Designing a minibinder against ribosome hibernation promoting factor

The target was ribosome hibernation promoting factor from Acidobacteriota.

Target sequence: MKVIYTGRHVEVSDALRASAQEGLDKMQAYLDDIIDVHVIFSVEKFRHMAEITLKTRTADFVASAESPDMYQSLAQALDKLETQAHKHAGKRQTGLSVKVHEALATEREA

Starting binder sequence: SLLPAIAAKLIPFLAIVEYLLKNGLFNEESVEALQEIQGALSKALQKEFDRQVKKNGGKPTKKVLREFKEAQKYGQKVFKILKKMEKILENQ

Co-folded model of the target and the binder:
């Protein structure tokens, strides 16, 4: 998995990068080989935006979110990607995907 | 950590923006000023969280993470109110 981080008007801290990498690693556990990931962080005034483009062997996913802080935006974008991946993966890991509402419903604790 | 102190600033700020929204005491210029204040608090919050993570070898402690999530809760509430103010002004 090749991951590129881009900051637009914002520095991408090691903590932010590590948080994103952790979420992507968890997604890799139930997706067909993730090939490329592009994570874009941007700030416009008071809005912090995170956009993730995720390319796999079988499909491409894009999600974004905005909030008052970059960690929330990242978490929300990852959650949207997980929902998209759940729909795409359907029958591949039914046990894990079906339990998303229980175990993976929201942000993860570090 | 300074995370509880930042949360303590967000709490009265939330009360202020709630009051302004309920009473219609806002315009484009004042909403922009409120957004700048939220932006400054958000930057301070992220800077302090990053500092705590670096101090702890690249991972937050459970206490730091809890404190960060608490501050994020108030920040998100303020953000939603400011977005609502923007929407109301756009409909004028």
């Amino acid at each position: 998995m090749k991951v590129i981080y881009t900051g637009r008007h914002v520095e991408v801290s090691d903590a932010l990068r590590a948080s994103a990498q952790e979420g992507l690693d968890k997604m890799q556990a139930y997706l067909d080989d993730i090939i490329d990931v592009h994570v874009i962080f941007s700030v416009e005034k008071f809005r912090h935006m995170a956009e993730i483009t995720l390319k796999t062997r079988t499909a491409d996913f894009v999600a974004s979110a905005e909030s008052p802080d970059m960690y929330q935006s990242l978490a929300q974008a990852l959650d949207k990607l997980e929902t998209q991946a759940h729909k795409h993966a359907g029958k591949r890991q039914t046990g894990l995907s079906v339990k998303v509402h229980e175990a993976l419903a929201t942000e993860r604790e570090a | 950590s300074l995370l509880p102190a930042i949360a303590a600033k967000l709490i009265p700020f939330l009360a202020i923006v709630e009051y302004l929204l309920k009473n219609g005491l806002f315009n484009e210029e004042s909403v922009e000023a409120l957004q700048e204040i939220q932006g400054a608090l958000s930057k301070a919050l992220q800077k302090e969280f990053d500092r705590q993570v670096k101090k702890n070898g690249g991972k937050p402690t459970k206490k730091v993470l809890r404190e960060f999530k608490e501050a994020q809760k108030y920040g998100q509430k303020v953000f939603k109110i400011l977005k609502k103010m923007e929407k109301i002004l756009e409909n004028q």

All structures and outcomes described here were computed predictions, not measurements.

1. The binder replacement F68T, in helix 3, was predicted to be damaging relative to the starting design, which remained the reference. F68 had packed against target Y71, whereas the threonine candidate could not be placed on the target with confidence. A small polar side chain probably could not reproduce the contact between two aromatic rings.

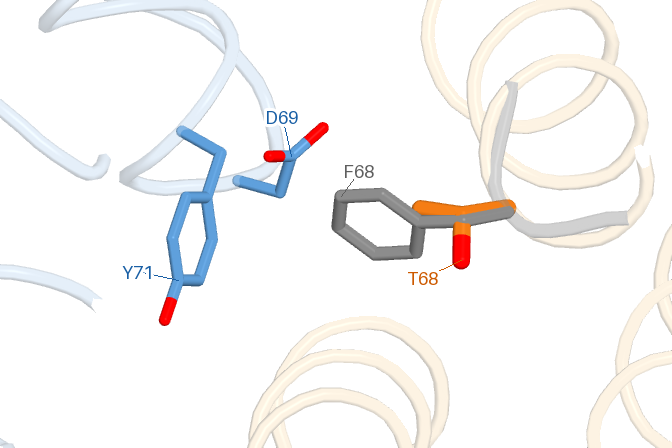
F68T laid onto the earlier design's pose, with the old side chain gray, the new one orange, and target D69 and Y71 blue. Here and below, any dashes link polar atoms that lie close in one sampled model; the discussion ignores those that don't recur across predictions.

2. With Q76N in helix 3, the modelled interface improved. Glutamine had rested against target Q72; the shorter asparagine hydrogen-bonded to it and touched target P68, suggesting a better-placed amide. Binder Q38, L82 and K83 also gained contact with target F46. This candidate became the reference.

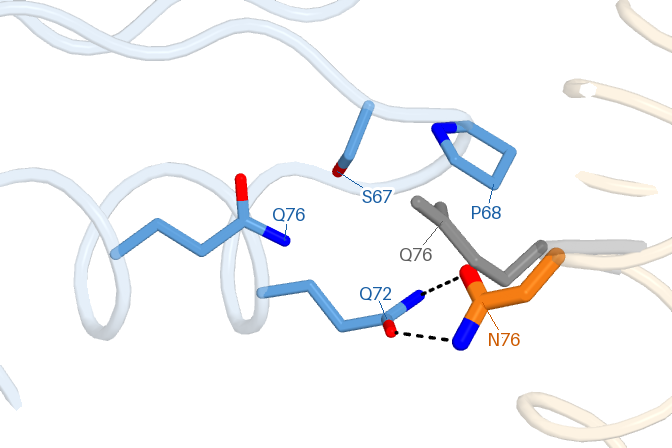
Q76N with target S67, P68, Q72 and Q76.

3. Combining F49D in helix 2 with G75I in helix 3 was computed to be highly unfavorable. F49 had lain against target Y71 and G75 had grazed target P68, but no reliable binding arrangement emerged afterwards. Trading an aromatic ring for a charge, crowding the glycine site, or both could have been responsible.

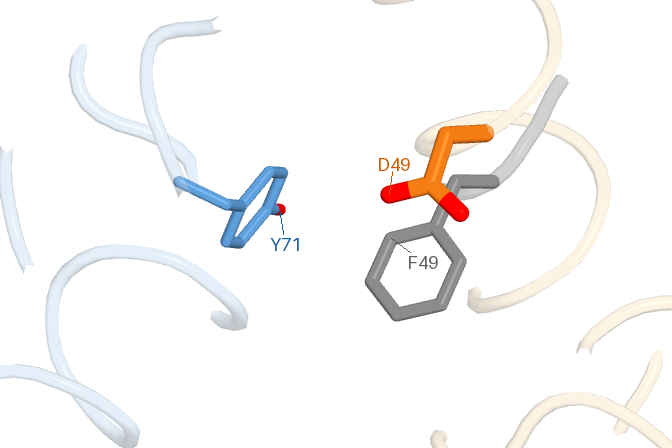
F49D with target Y71.

4. The candidate carrying Q38H in helix 2 was expected to be a weaker binder. Glutamine had contacted target F46, while histidine met target P68 instead. The flexible glutamine may have fitted against F46 in a way the rigid histidine ring could not.

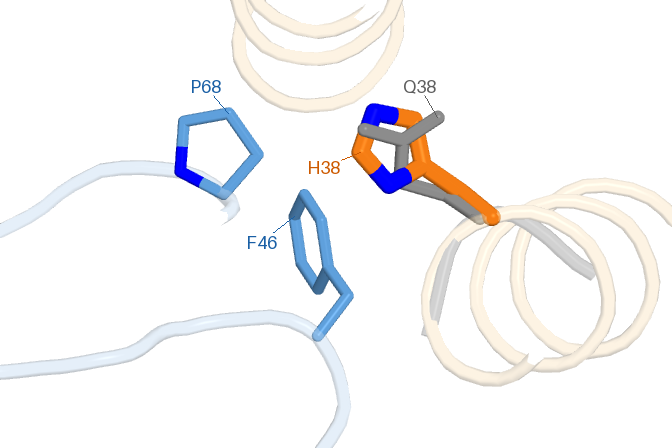
Q38H with target F46 and P68.

5. Together, E32D in helix 2 and Q72R in helix 3 were predicted to be advantageous. D32 preserved the salt bridge to target K45. Binder R72 stayed against target Q72 and formed a salt bridge with target D69, where glutamine had offered a hydrogen bond and packing; binder F68 also gained contact with D69. The new charge pair was a plausible cause, although neither replacement was tested alone. Both entered the reference.

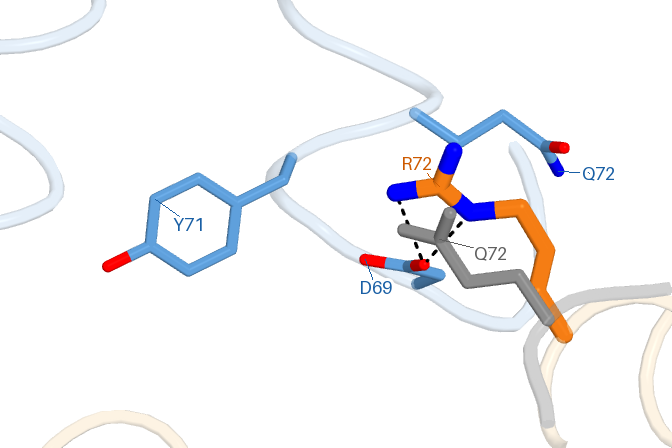
Binder Q72R with target D69, Y71 and Q72.

6. K43L in helix 2 was predicted to be neutral. Neither lysine nor leucine made a lasting contact with the target, which probably explained why removing the charge mattered little. The reference kept K43.

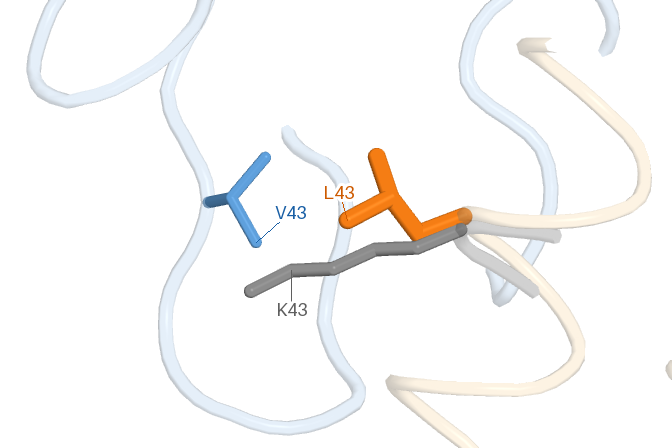
Binder K43L with target V43.

7. The modelled interface deteriorated sharply with F79I in helix 3. Phenylalanine had nestled among target F46, R47, E66, S67 and P68, and with isoleucine the binder's position became uncertain. The smaller, branched side chain presumably could not cover the surface spanned by the flat ring.

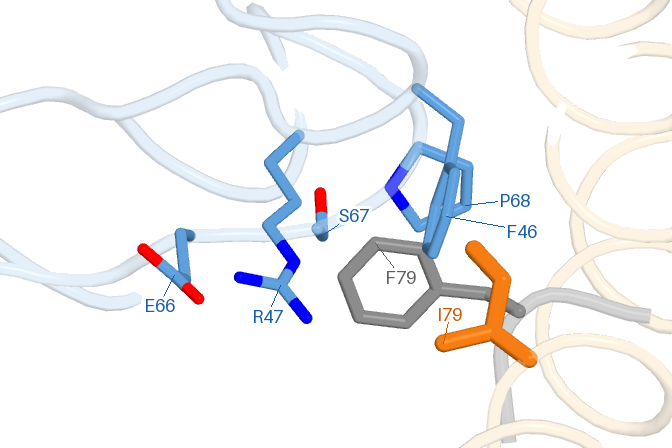
F79I with target F46, R47, E66, S67 and P68.

8. N76Q and K83M, both in helix 3, were predicted to be strongly deleterious. Either amide at position 76 hydrogen-bonded to target Q72. Methionine kept lysine's contact with target F46 and added one with R47, but gave up the salt bridge to target E66. This candidate could not separate the cost of the longer amide from that of losing lysine.

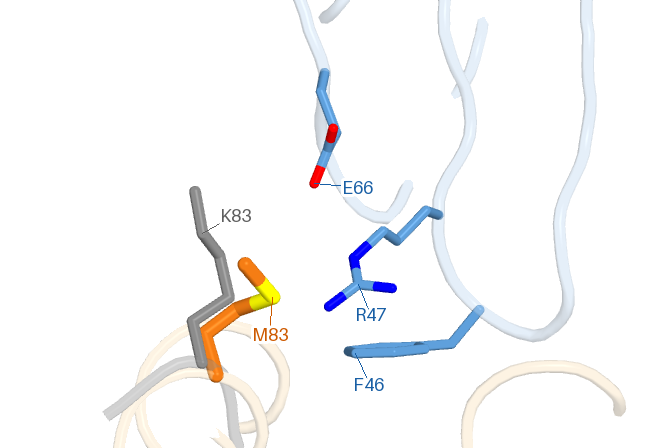
K83M with target F46, R47 and E66.

9. L45Y in helix 2 was computed to be favorable. Leucine had made no consistent target contact, whereas tyrosine reached target D69. Binder Q46 also gained packing against D69 and a hydrogen bond to the backbone of target M70, while binder F68 lost its D69 contact. The larger ring seemed to help helix 2 settle against this target loop, and Y45 was carried forward.

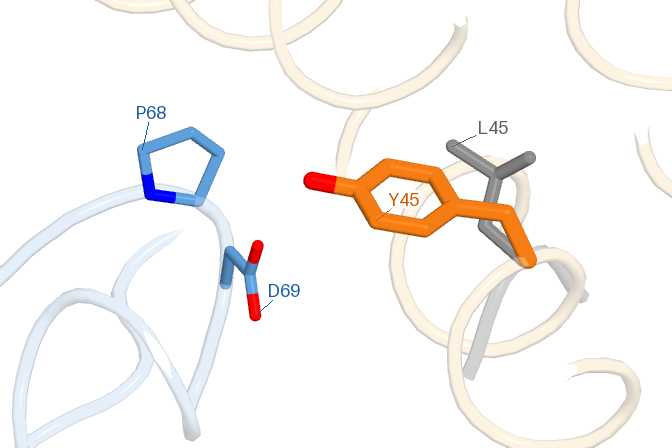
L45Y with target P68 and D69.

10. Pairing Q46N in helix 2 with G75Y in helix 3 was expected to give a weaker binder. N46 kept the hydrogen bond to the target M70 backbone and formed one with D69, but lost glutamine's bond to target H48 and its packing against D69 and M70. Y75 pressed against target P68, which glycine had only skimmed, and binder F68 lost contact with target Y71. Shorter reach, added bulk or both may have disturbed the fit.

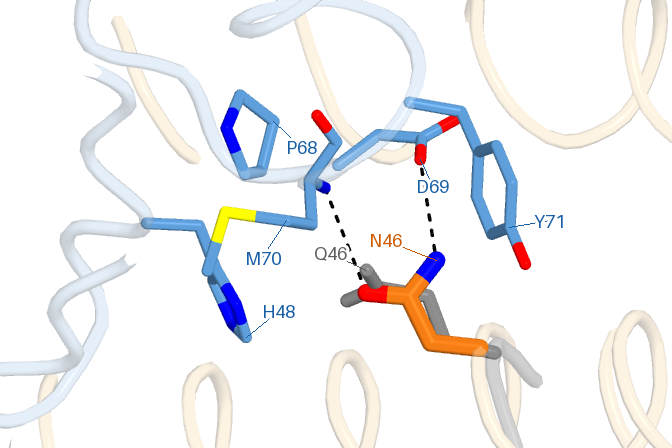
Q46N with target H48, P68, D69, M70 and Y71.

11. G39T in helix 2 was predicted to be severely damaging. Both residues only brushed target K45 and F46, although binder F79 lost its contact with target E66. The contacts did not explain so large an effect; possibly the branched side chain hindered the helix's close approach.

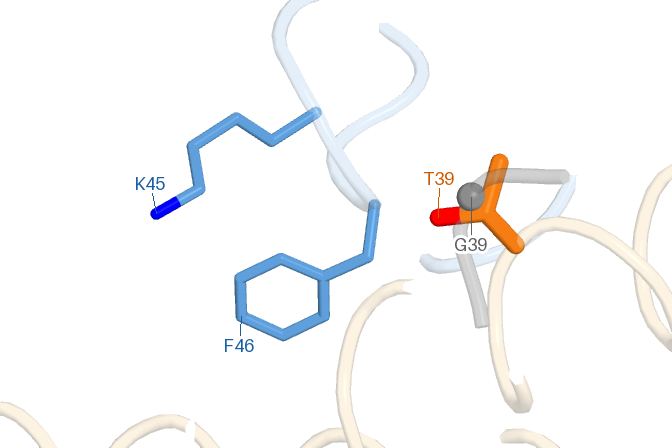
G39T with target K45 and F46.

12. With Q35R and E36Y in helix 2, the modelled interface deteriorated greatly. Q35 had leaned on target F46 and E36 had scarcely reached target K45; the new candidate yielded no dependable model of the complex. Both replacements added bulk and made the binder more positive near K45, so either could have contributed.

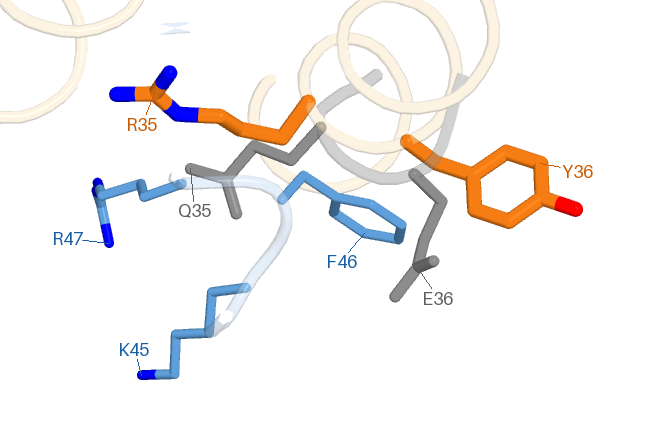
Q35R and E36Y with target K45, F46 and R47.

13. Q46M in helix 2 was predicted to be tolerated, with no clear gain. Methionine lost glutamine's hydrogen bonds to target H48 and the M70 backbone, yet packed against H48, D69 and M70. Packing by a side chain of similar length apparently compensated. The reference retained Q46.

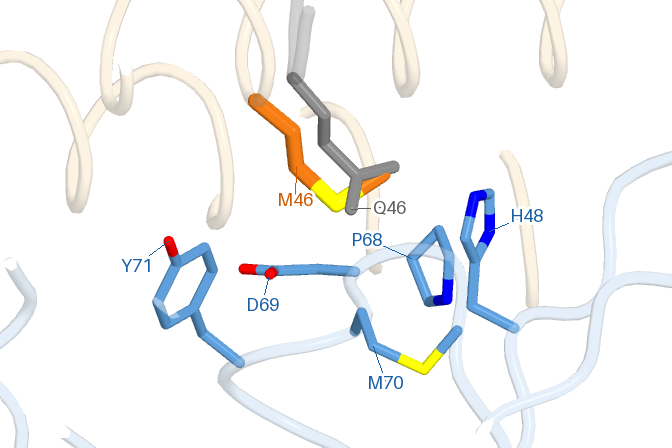
Q46M with target H48, P68, D69, M70 and Y71.

14. The S42A candidate, altered in helix 2, was expected to be a much weaker binder. Serine had hydrogen-bonded to the backbone of target P68, while alanine made only glancing contact with H48 and P68. Since the replacement removed just a hydroxyl group, that bond was probably an important anchor.

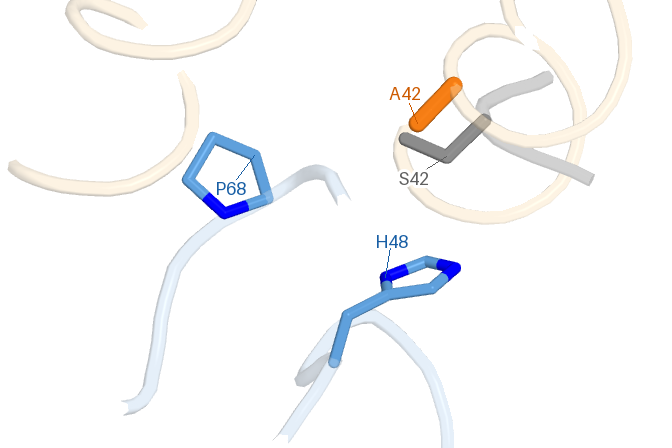
S42A with target H48 and P68.

15. The charge reversal K80E in helix 3 was predicted to be neutral. Neither residue engaged the target persistently. Binder K83 lost its salt bridge to target E66 without evident cost, suggesting that this bridge was dispensable here. The reference kept K80.

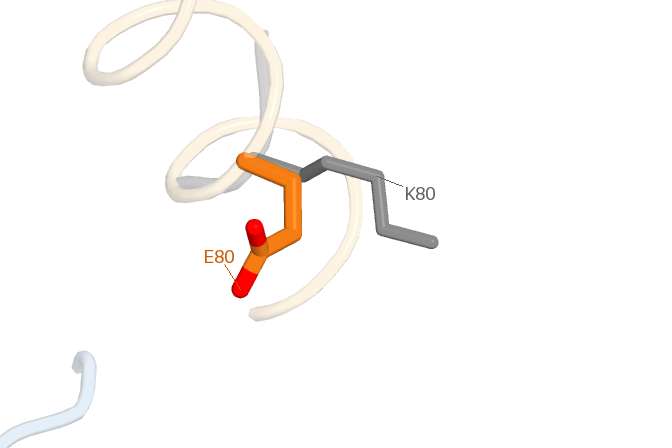
K80E, with no target residue near enough to be drawn.

16. K83M alone, in helix 3, was computed to be unfavorable. Methionine again touched target F46 and R47, in place of lysine's F46 contact and E66 salt bridge, and binder Q35 gained a hydrogen bond to target K45. The missing bridge may have contributed, but candidate 15 had lost it harmlessly, so the explanation was incomplete. The larger penalty in candidate 8 suggested that N76Q had added harm there, albeit against an earlier reference.

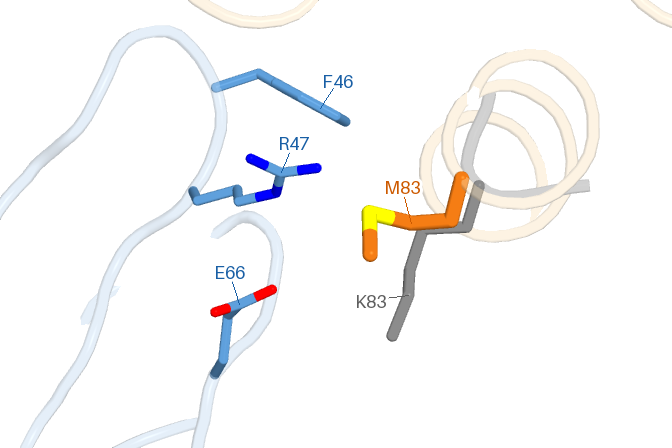
K83M with target F46, R47 and E66.

17. E36P in helix 2 with F68D in helix 3 was predicted to be highly deleterious. E36 had made marginal contact with target K45 and F68 had packed against target Y71; afterwards, no trustworthy placement was found. Proline may have distorted its helix, and aspartate removed an aromatic ring, but their effects were not separated.

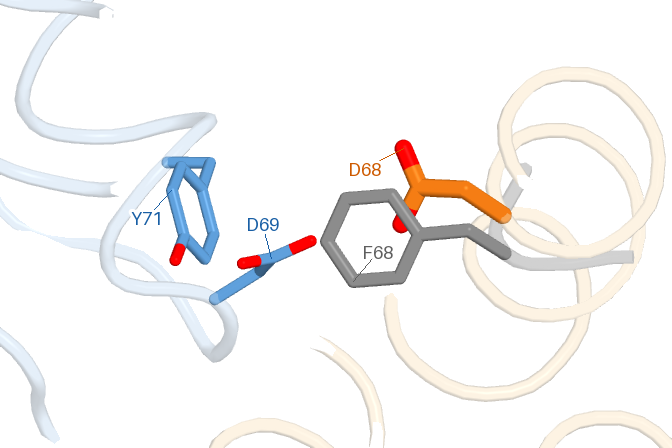
F68D with target D69 and Y71.

The best design overall was candidate 9, which carried E32D, L45Y, Q72R and Q76N. Its interface was modelled with confidence, and it was expected to be a far stronger binder than the start.

Final binder sequence: SLLPAIAAKLIPFLAIVEYLLKNGLFNEESVDALQEIQGALSKAYQKEFDRQVKKNGGKPTKKVLREFKEARKYGNKVFKILKKMEKILENQ

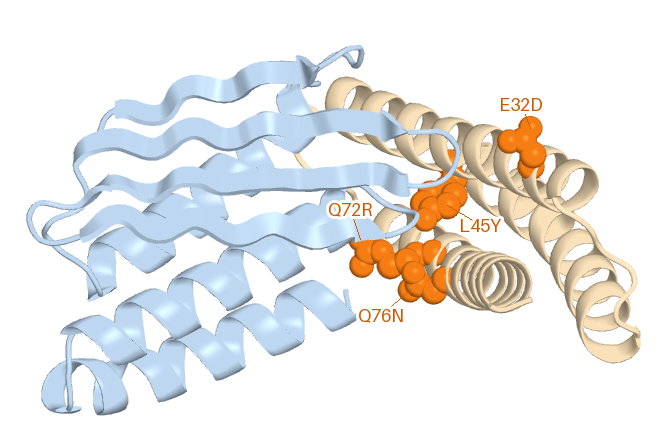
The final complex, with the target pale blue, the binder pale orange, and side chains that differ from the start as orange spheres.

Taken together, the predictions favored a binder that used helices 2 and 3 to cover target K45 to H48 and E66 to Q72. Aromatic side chains suited binder position 79, spanning target F46 and P68, position 68, against target Y71, and position 45, against target D69. Binder F49 also met Y71, though it was changed only in a pair.

Among the binder's polar positions, the predictions favored serine at 42 for the target P68 backbone, asparagine at 76 for target Q72, and glutamine at 38 and lysine at 83 beside target F46. Position 46 accepted either glutamine or methionine, both long and flexible. Binder D32 and R72, opposite target K45 and D69, were supported only jointly. Binder D50, V53, L82 and E86 also contacted the target but were never varied.

The predictions argued most strongly against exchanging the ring at binder position 79 for isoleucine, removing the hydroxyl at 42, or enlarging G39 to threonine. Bulk at 75, aspartate at 49 or 68, and the replacements tried at 35 and 36 also warranted caution, although each appeared only within an unfavorable pair.